The target is a lipid/polyisoprenoid-binding YceI-like domain-containing protein from Pseudomonadota: MKRNSRRGSATLRATLAAVLAATGIAANLAWAQVDAAKSSVTAVARQIGVPMEGKFKKFDANVSFDPAKLATSTAKIEIDVASFEIGDAETTKEVKGKDWFDAARYPKAVFQSTSIKNGTPGKYDVAGKLTIKGKTVDVVVPATYRQEGGAQVFEGALPIKRTAFNIGDGEWKDTSVVADDVQIKFRIVLARK

The starting design is a 93-residue minibinder: MEEERERRAENKTKKELREELEELQEQPAEIYEVESSGPSEEERKEVFEEAEEILDEMAEEYGVEFEEAETFNDLKYRIVKLFWKIMRLLKQQ

In silico complex, binder last:
């Protein structure tokens, strides 16, 4: 009686473990490509002529990139806006607020590629749609690509206009105070496969 | 002391806050002109000390603390920090 129950229970547990492992592997392939420890996304804007750099600490990337097959290559980057940090805690809280990112209402900034073209050797122009605070703008992201130890590494900088996304509303619309030009700097390291 | 300074800033009118924002916005232009034009060391020192005095008075008034300033870039960061403080007070009124 107990011996048959233990064997049935062990067989059932082993079966469930195999299913969970297979499900977990498939789920990992669907979303887990970013090496967070080696990757960064930052924004630099001048405030009364002073360059200030903020960091997005949480983001995901879903990238299918083959330099020999650019026509079928794609990239999607999703940034957790609430993970943004800049200056001190009070400034960070304000920038996440309604006049700036409005992170409570617009929790994600999203880039979705539409085409990828080779510019110069090792450099690519990644055209796509950038959505921040509910506004979508067509952009071309200049990026370099290389492989490091089997990982894919993308680096670059994207200039944007913050007013195109209504970032800095009200009194902050005055671009002589916080400049309209923002440099989005990135390093995206993707685990092999 | 800090509570008393913050209370003084909270009593400022919108007009007073906007006038001080205007003064803050003028400081970077003066700093940039001196920094880039190459005036004498004495002229640069005088501009630095005058700007530092103004910013220290505002910091006391708004309850903002600064680290010691050694460069014009340090003064620019003080200007930015004061600007955010005053803008927050304007928004609260």
């Amino acid at each position: 009686m107990k011996r048959n129950s233990r064997r049935g229970s062990a067989t059932l547990r082993a079966t469930l473990a195999a299913v969970l492992a297979a499900t977990g592997i498939a789920a990992n392939l669907a979303w887990a490509q970013v090496d967070a420890a080696k990757s960064s996304v930052t924004a630099v804007a001048r405030q009364i002529g002073v360059p200030m750099e903020g960091k997005f600490k949480k983001f995901d990337a879903n990238v299918s990139f083959d330099p020999a097959k650019l026509a079928t290559s794609t990239a999607k980057i999703e940034i957790d806006v609430a993970s943004f940090e800049i200056g001190d805690a009070e400034t960070t809280k304000e920038v996440k607020g309604k006049d700036w990112f409005d992170a409570a209402r617009y929790p994600k900034a999203v880039f979705q590629s539409t085409s990828i073209k080779n510019g110069t050797p090792g450099k690519y122009d990644v055209a796509g749609k950038l959505t921040i605070k509910g506004k979508t703008v067509d952009v071309v992201v200049p990026a370099t690509y290389r492989q490091e130890g089997g990982a894919q590494v993308f680096e670059g900088a994207l200039p944007i206009k913050r007013t195109a996304f209504n970032i800095g509303d009200g009194e902050w619309k005055d671009t002589s105070v916080v400049a309209d030009d923002v440099q989005i700097k990135f390093r995206i390291v993707l685990a092999r496969k | 002391m800090e509570e008393e300074r913050e209370r003084r800033a909270e009593n400022k009118t919108k007009k007073e806050l906007r006038e001080e924002l205007e003064e803050l916005q003028e400081q970077p232009a003066e700093i940039y002109e001196v920094e880039s034009s190459g005036p004498s060391e004495e002229e640069r020192k005088e501009v630095f000390e005058e700007a530092e005095e103004i910013l220290d008075e505002m910091a006391e008034e708004y309850g903002v603390e600064f680290e010691e300033a050694e460069t014009f870039n340090d003064l620019k960061y003080r200007i930015v920090k004061l600007f955010w403080k005053i803008m927050r007070l304007l928004k609260q009124q």

The site has a largely hydrophobic stretch from Gln47 to Met52, an aromatic patch at Trp100 and Trp172, and several acidic residues. The binder meets it with helices 2 and 4. Every structure and outcome here is computed, and none comes from measurement. Each mutant is compared with the template, the best design so far.

Q: Binder Trp84 hydrogen-bonds to target Gln47 and nestles against Trp100 and Trp172, while binder Arg88 pairs with target Glu90. Does changing tryptophan 84 to tyrosine and arginine 88 to glutamine compromise binding?

A: Yes, predicted binding suffers, and no reliable pose emerges. The smaller ring or the lost charge could be responsible.

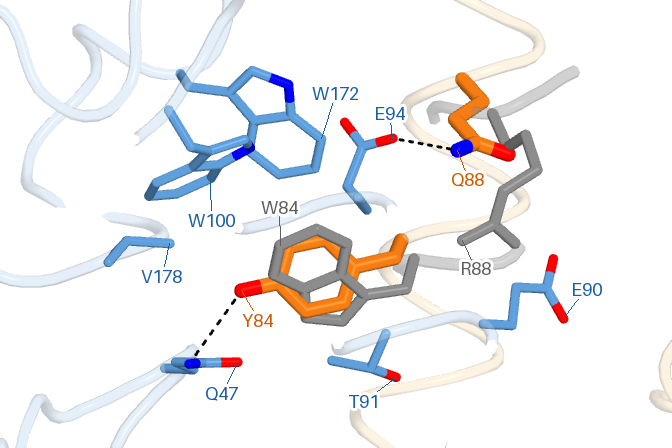
Tryptophan 84 to tyrosine and arginine 88 to glutamine, with old side chains gray, new ones orange, and target residues including Gln47, Glu90 and Trp172 blue. Dashes in these pictures mark polar contacts in a single prediction; the text follows the consensus of the predictions, so the two can differ.

Q: Binder Tyr32 hydrogen-bonds to the target's Gly49 backbone, and binder Val80 rests on target Gln47 and Val50. Would a mutant with tyrosine 32 to histidine and valine 80 to isoleucine bind better or worse?

A: Worse than the template, by prediction. Its placement is uncertain, so contacts cannot tell us why.

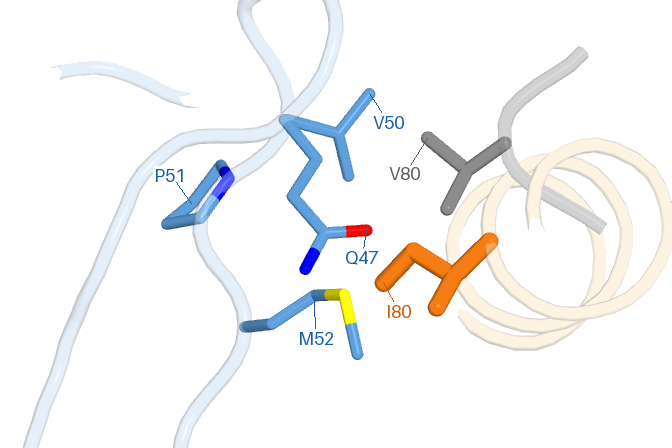
Valine 80 to isoleucine, beside target Gln47, Val50 and Met52.

Q: Binder Trp84 touches target Thr91, Glu94 and Val95 as well as Gln47 and the aromatic patch. How does tryptophan 84 to histidine look for binding?

A: Unremarkable, with predicted binding about unchanged. Histidine keeps the Gln47 hydrogen bond but loses the packing. The pose shifts, separating binder Arg18 from target Glu171 and loosening binder Tyr32 against target Gly49. A ring NH, which both side chains offer, may matter more here than bulk.

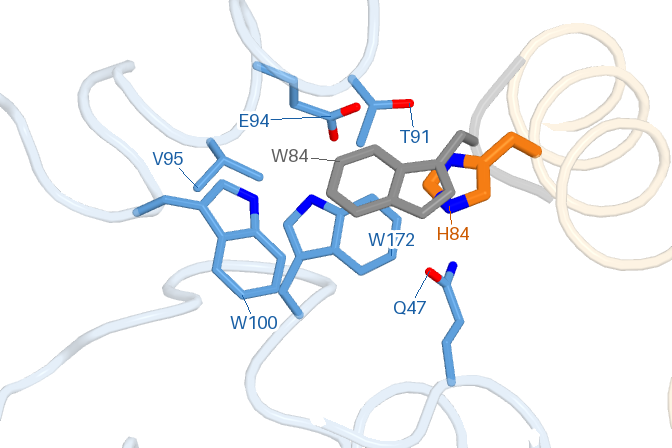
Tryptophan 84 to histidine, among target Gln47, Trp100 and Trp172.

Q: Binder Phe83 lies against target Ile48, Trp172 and Val177. Assuming the phenylalanine 83 to proline mutant were built, would it beat the template?

A: Probably not; it is predicted to fall short, with no dependable pose. Proline removes the aromatic ring and likely distorts helix 4.

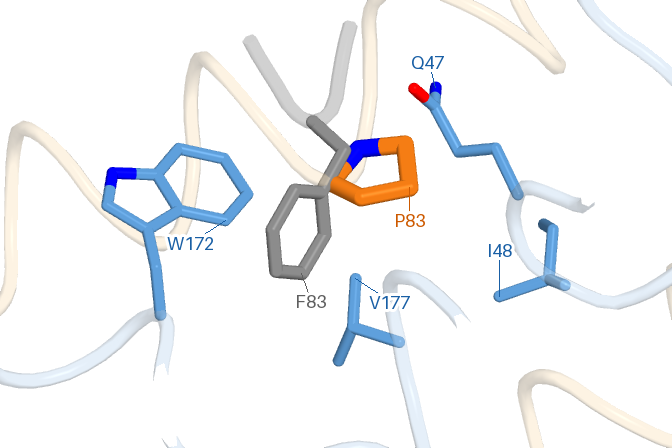
Phenylalanine 83 to proline, near target Ile48, Trp172 and Val177.

Q: Binder Val80 sits on target Gln47 and Val50, while binder Lys81 only grazes target Asp88. Plainly, does changing valine 80 to methionine and lysine 81 to glutamate help or harm?

A: It harms predicted binding and leaves the pose unresolved. Methionine may crowd the strand, or glutamate may repel Asp88.

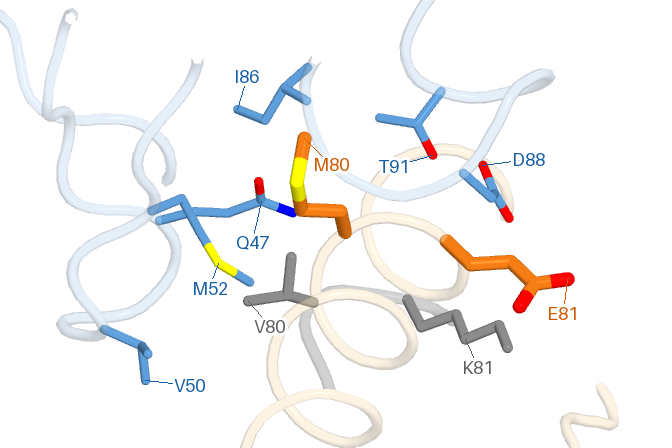
Valine 80 to methionine and lysine 81 to glutamate, with target Val50, Met52 and Asp88.

Q: Binder Ile79 leans on target Ile48. Does isoleucine 79 to valine compromise binding?

A: No, it is predicted to roughly match the template, which stays. Valine makes no lasting target contact, and binder Tyr32 lets go of target Gly49, suggesting that these contacts are dispensable.

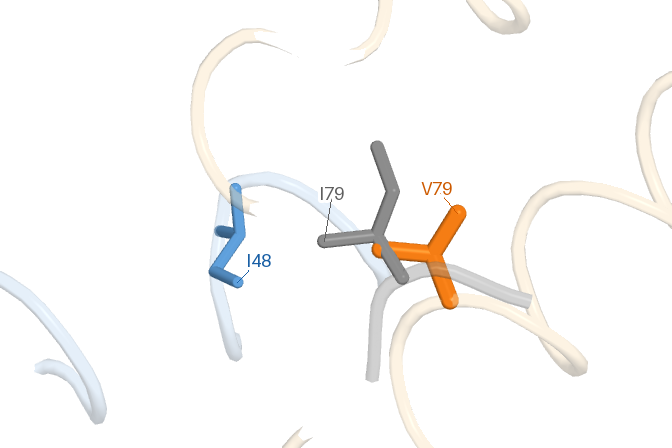
Isoleucine 79 to valine, beside target Ile48.

Q: Binder Gln25 just brushes target Val177, and binder Trp84 spans target Gln47 and the aromatic patch. Would a mutant with glutamine 25 to proline and tryptophan 84 to phenylalanine bind better or worse?

A: Worse, in the prediction, and without a trustworthy pose. Phenylalanine's ring cannot supply the Gln47 hydrogen bond, but proline could also be upsetting helix 2.

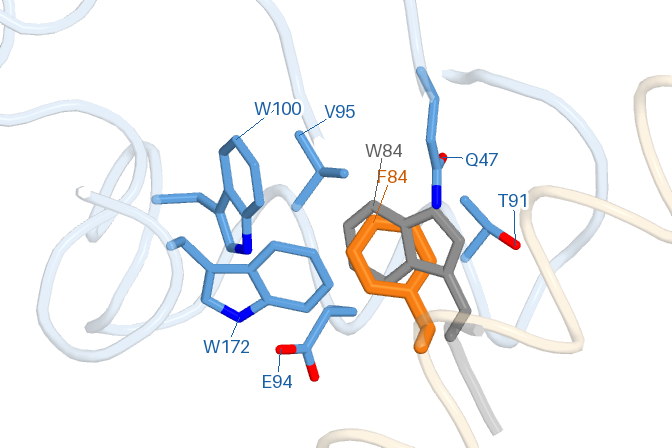
Tryptophan 84 to phenylalanine, among target Gln47, Trp100 and Trp172.

Q: Binder Lys91 forms salt bridges with target Glu94 and Asp99. How does lysine 91 to tyrosine look?

A: Poor; modelled binding deteriorates, and the binder finds no convincing position. This acidic corner probably prefers a positive charge to a neutral ring.

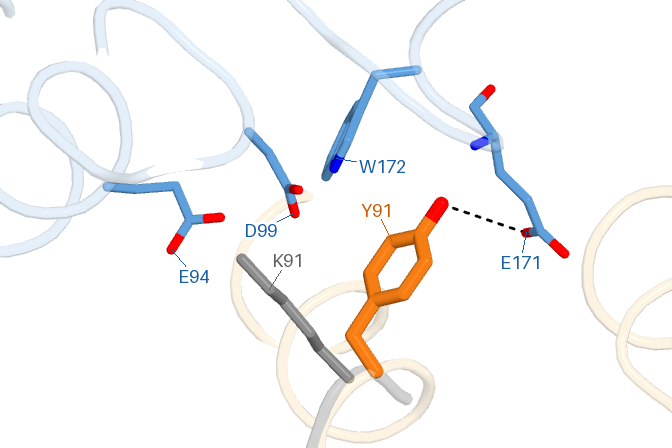
Lysine 91 to tyrosine, near target Glu94 and Asp99.

Q: Binder Met87 rests against target Glu171 and Trp172. If built, would the methionine 87 to proline mutant beat the template?

A: Probably not; weaker binding is expected, and the pose is unclear. Proline lacks both methionine's reach and the backbone NH that supports a helix, and either could matter.

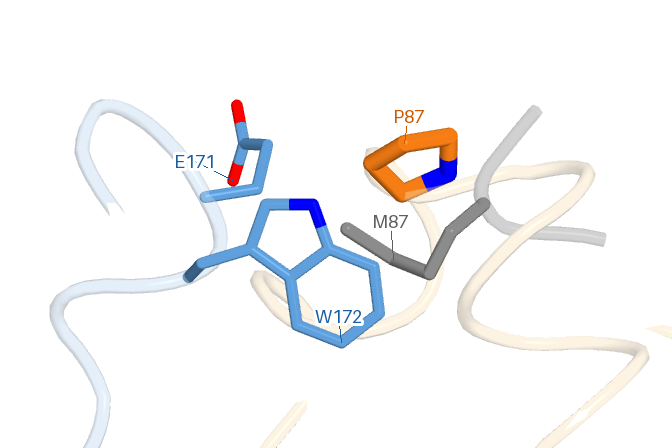
Methionine 87 to proline, beside target Glu171 and Trp172.

Q: Binder Tyr77 covers target Val50 and Met52, while binder Lys81 hardly reaches target Asp88. Does changing tyrosine 77 to lysine and lysine 81 to tyrosine help or harm?

A: It harms computed binding, so the starting design remains the template. With no reliable pose, neither replacement can be singled out.

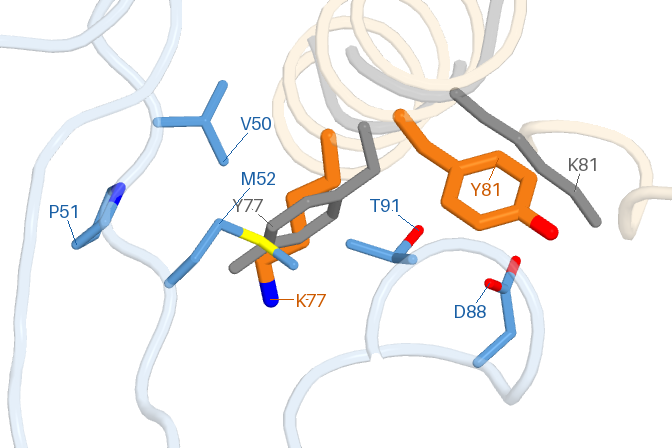
Tyrosine 77 to lysine and lysine 81 to tyrosine, laid onto the earlier design's pose, with target Val50, Met52 and Asp88.

Q: Binder Lys76 touches target Val50, and binder Tyr77 touches both Val50 and Met52. Does changing lysine 76 to alanine and tyrosine 77 to lysine compromise binding?

A: No, it is a large predicted improvement, and this mutant becomes the template. Ala76 keeps Val50, while Lys77 keeps only Met52. Binder Gln25, Pro28 and Lys81 now pack against target Ile48, Val50 and Asp88, respectively, although binder Arg18 and Tyr32 lose their partners. Trimming bulk may let the helices settle more snugly on the hydrophobic stretch. Lys77 also appeared in the previous mutant, so it does not guarantee a gain, and Ala76 is untested alone.

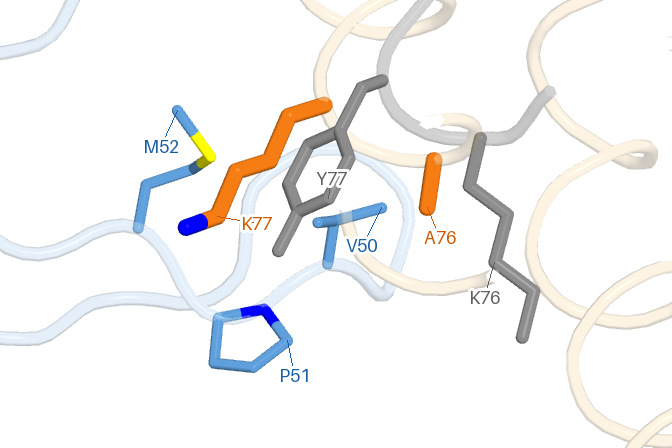
Lysine 76 to alanine and tyrosine 77 to lysine, with target Val50, Pro51 and Met52.

Q: Binder Leu82, in helix 4, has no consistent contact with the target. Would the leucine 82 to alanine mutant bind better or worse?

A: Far worse than the new template, by prediction. Alanine makes no steady contact either, but neighboring Lys81 loses its packing and salt bridge with target Asp88. Leucine may support the binder's own fold and so hold helix 4 in position.

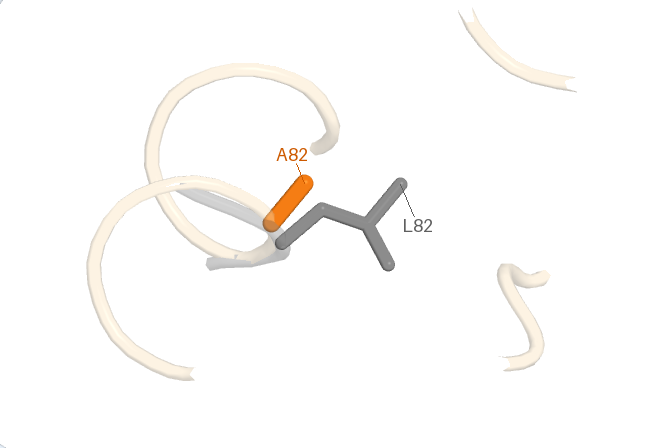
Leucine 82 to alanine, with no target residue close enough to draw.

Q: Binder Pro28, in helix 2, fits against target Ile48 and Val50. How does proline 28 to isoleucine look?

A: Poor; predicted binding declines. Isoleucine keeps those partners and binder Tyr32 gains target Val50, while binder Met87 loses target Glu171. These contacts do not clearly explain the decline.

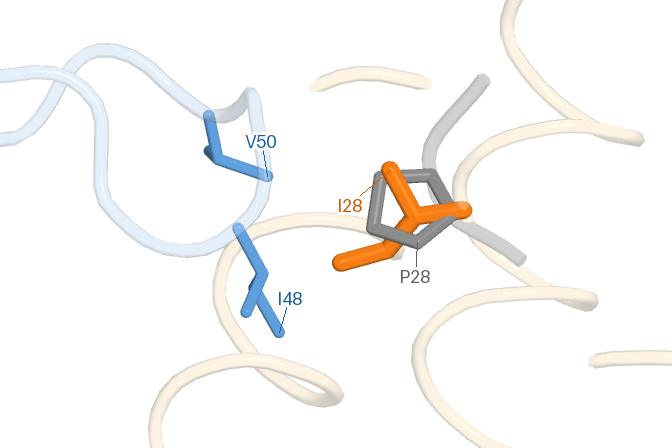
Proline 28 to isoleucine, beside target Ile48 and Val50.

Q: In this template, binder Phe83 touches target Ile48 and Val177. If built, would the phenylalanine 83 to tyrosine mutant come out ahead?

A: Most likely, yes; predicted binding improves, and it becomes the template. Tyrosine keeps those partners and also reaches target Trp172. Binder Arg18 and Arg88 gain salt bridges to target Glu171 and Glu94, respectively, while binder Lys81 loses its bridge to target Asp88. Unlike proline, tyrosine preserves the aromatic ring, and its extra reach probably fills this spot better.

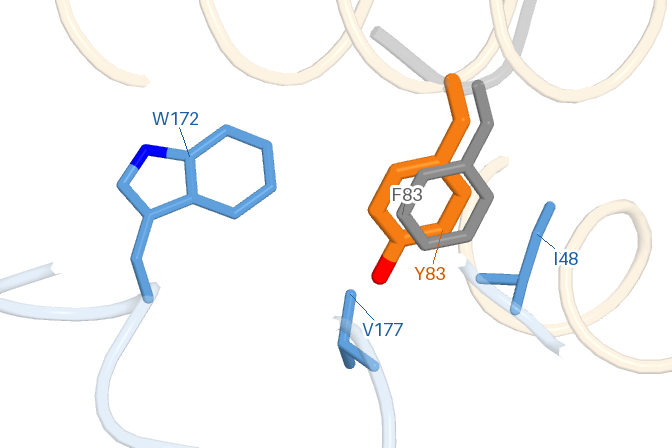
Phenylalanine 83 to tyrosine, among target Ile48, Trp172 and Val177.

Q: Binder Val80 now contacts target Gln47, Ile48, Val50 and Met52, and binder Lys81 lies against target Asp88. Does changing valine 80 to alanine and lysine 81 to glutamine help or harm?

A: It greatly harms predicted binding. Ala80 retains only Val50, whereas Gln81 still touches Asp88 and hydrogen-bonds to it. Binder Lys85 gains a salt bridge to target Glu90, but binder Arg18 and Tyr83 lose target Glu171 and Trp172, respectively. Lost packing at position 80 is a plausible cause, though the pair cannot be separated.

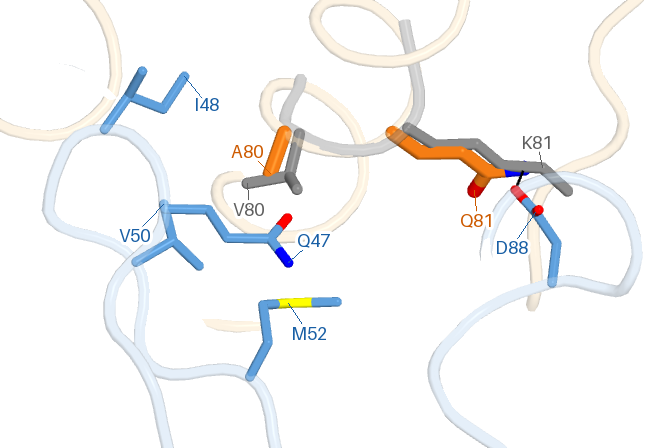
Valine 80 to alanine and lysine 81 to glutamine, with target Ile48, Val50, Met52 and Asp88.

Q: Binder Pro28 still sits against target Ile48 and Val50. Would the proline 28 to alanine mutant bind better or worse?

A: Far worse, as modelled. Alanine holds only Ile48. Binder Ile79 gains that same partner, but binder Lys77, Val80 and Lys81 come away from target Met52, Val50 and Asp88, respectively. Since the larger isoleucine also falls short, proline's particular shape may set how the binder seats.

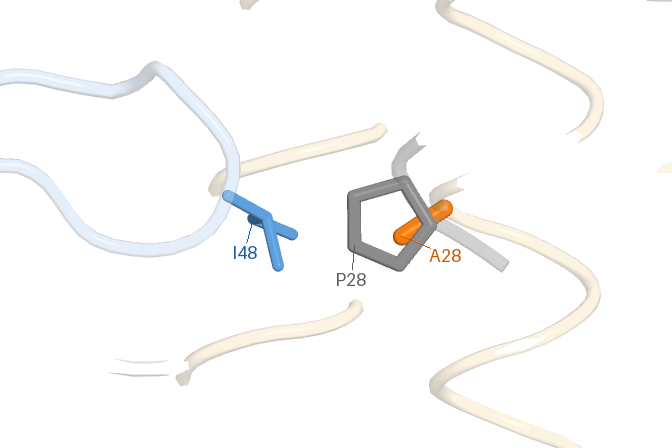
Proline 28 to alanine, with the old binder laid onto the new pose beside target Ile48.

The best design carries lysine 76 to alanine, tyrosine 77 to lysine and phenylalanine 83 to tyrosine. It is predicted to bind far better than the start, with a confidently modelled interface.

Its sequence is: MEEERERRAENKTKKELREELEELQEQPAEIYEVESSGPSEEERKEVFEEAEEILDEMAEEYGVEFEEAETFNDLAKRIVKLYWKIMRLLKQQ

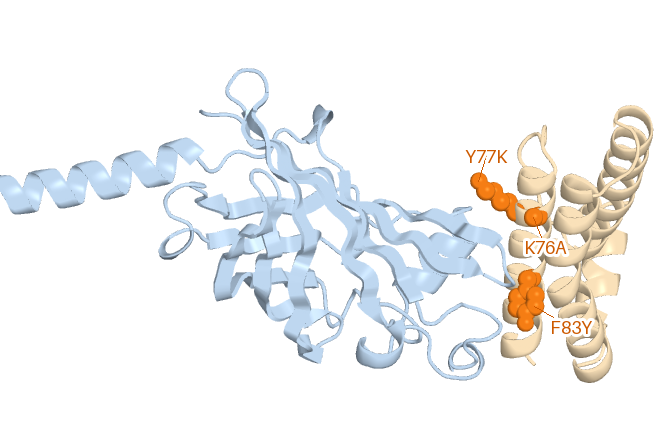
The final complex, with the target pale blue, the binder pale orange, and side chains that differ from the start as orange spheres.

So what does this target want? The predictions favor compact binder residues against its Ile48, Val50 and Met52: proline at 28, valine at 80, and alanine at 76 paired with the longer lysine at 77. Around target Trp172, they favor tyrosine at binder position 83, methionine at 87, and a ring at 84 that hydrogen-bonds to target Gln47, with tryptophan retained and histidine about even in the starting design. Positive side chains at binder positions 18, 81, 88 and 91 suit the target's acidic residues.

The predictions argue against proline at 83 or 87, tyrosine at 91, and trimming binder Leu82, even though it makes no steady target contact. Resizing binder Val80 also looks risky, although each such replacement came with another change.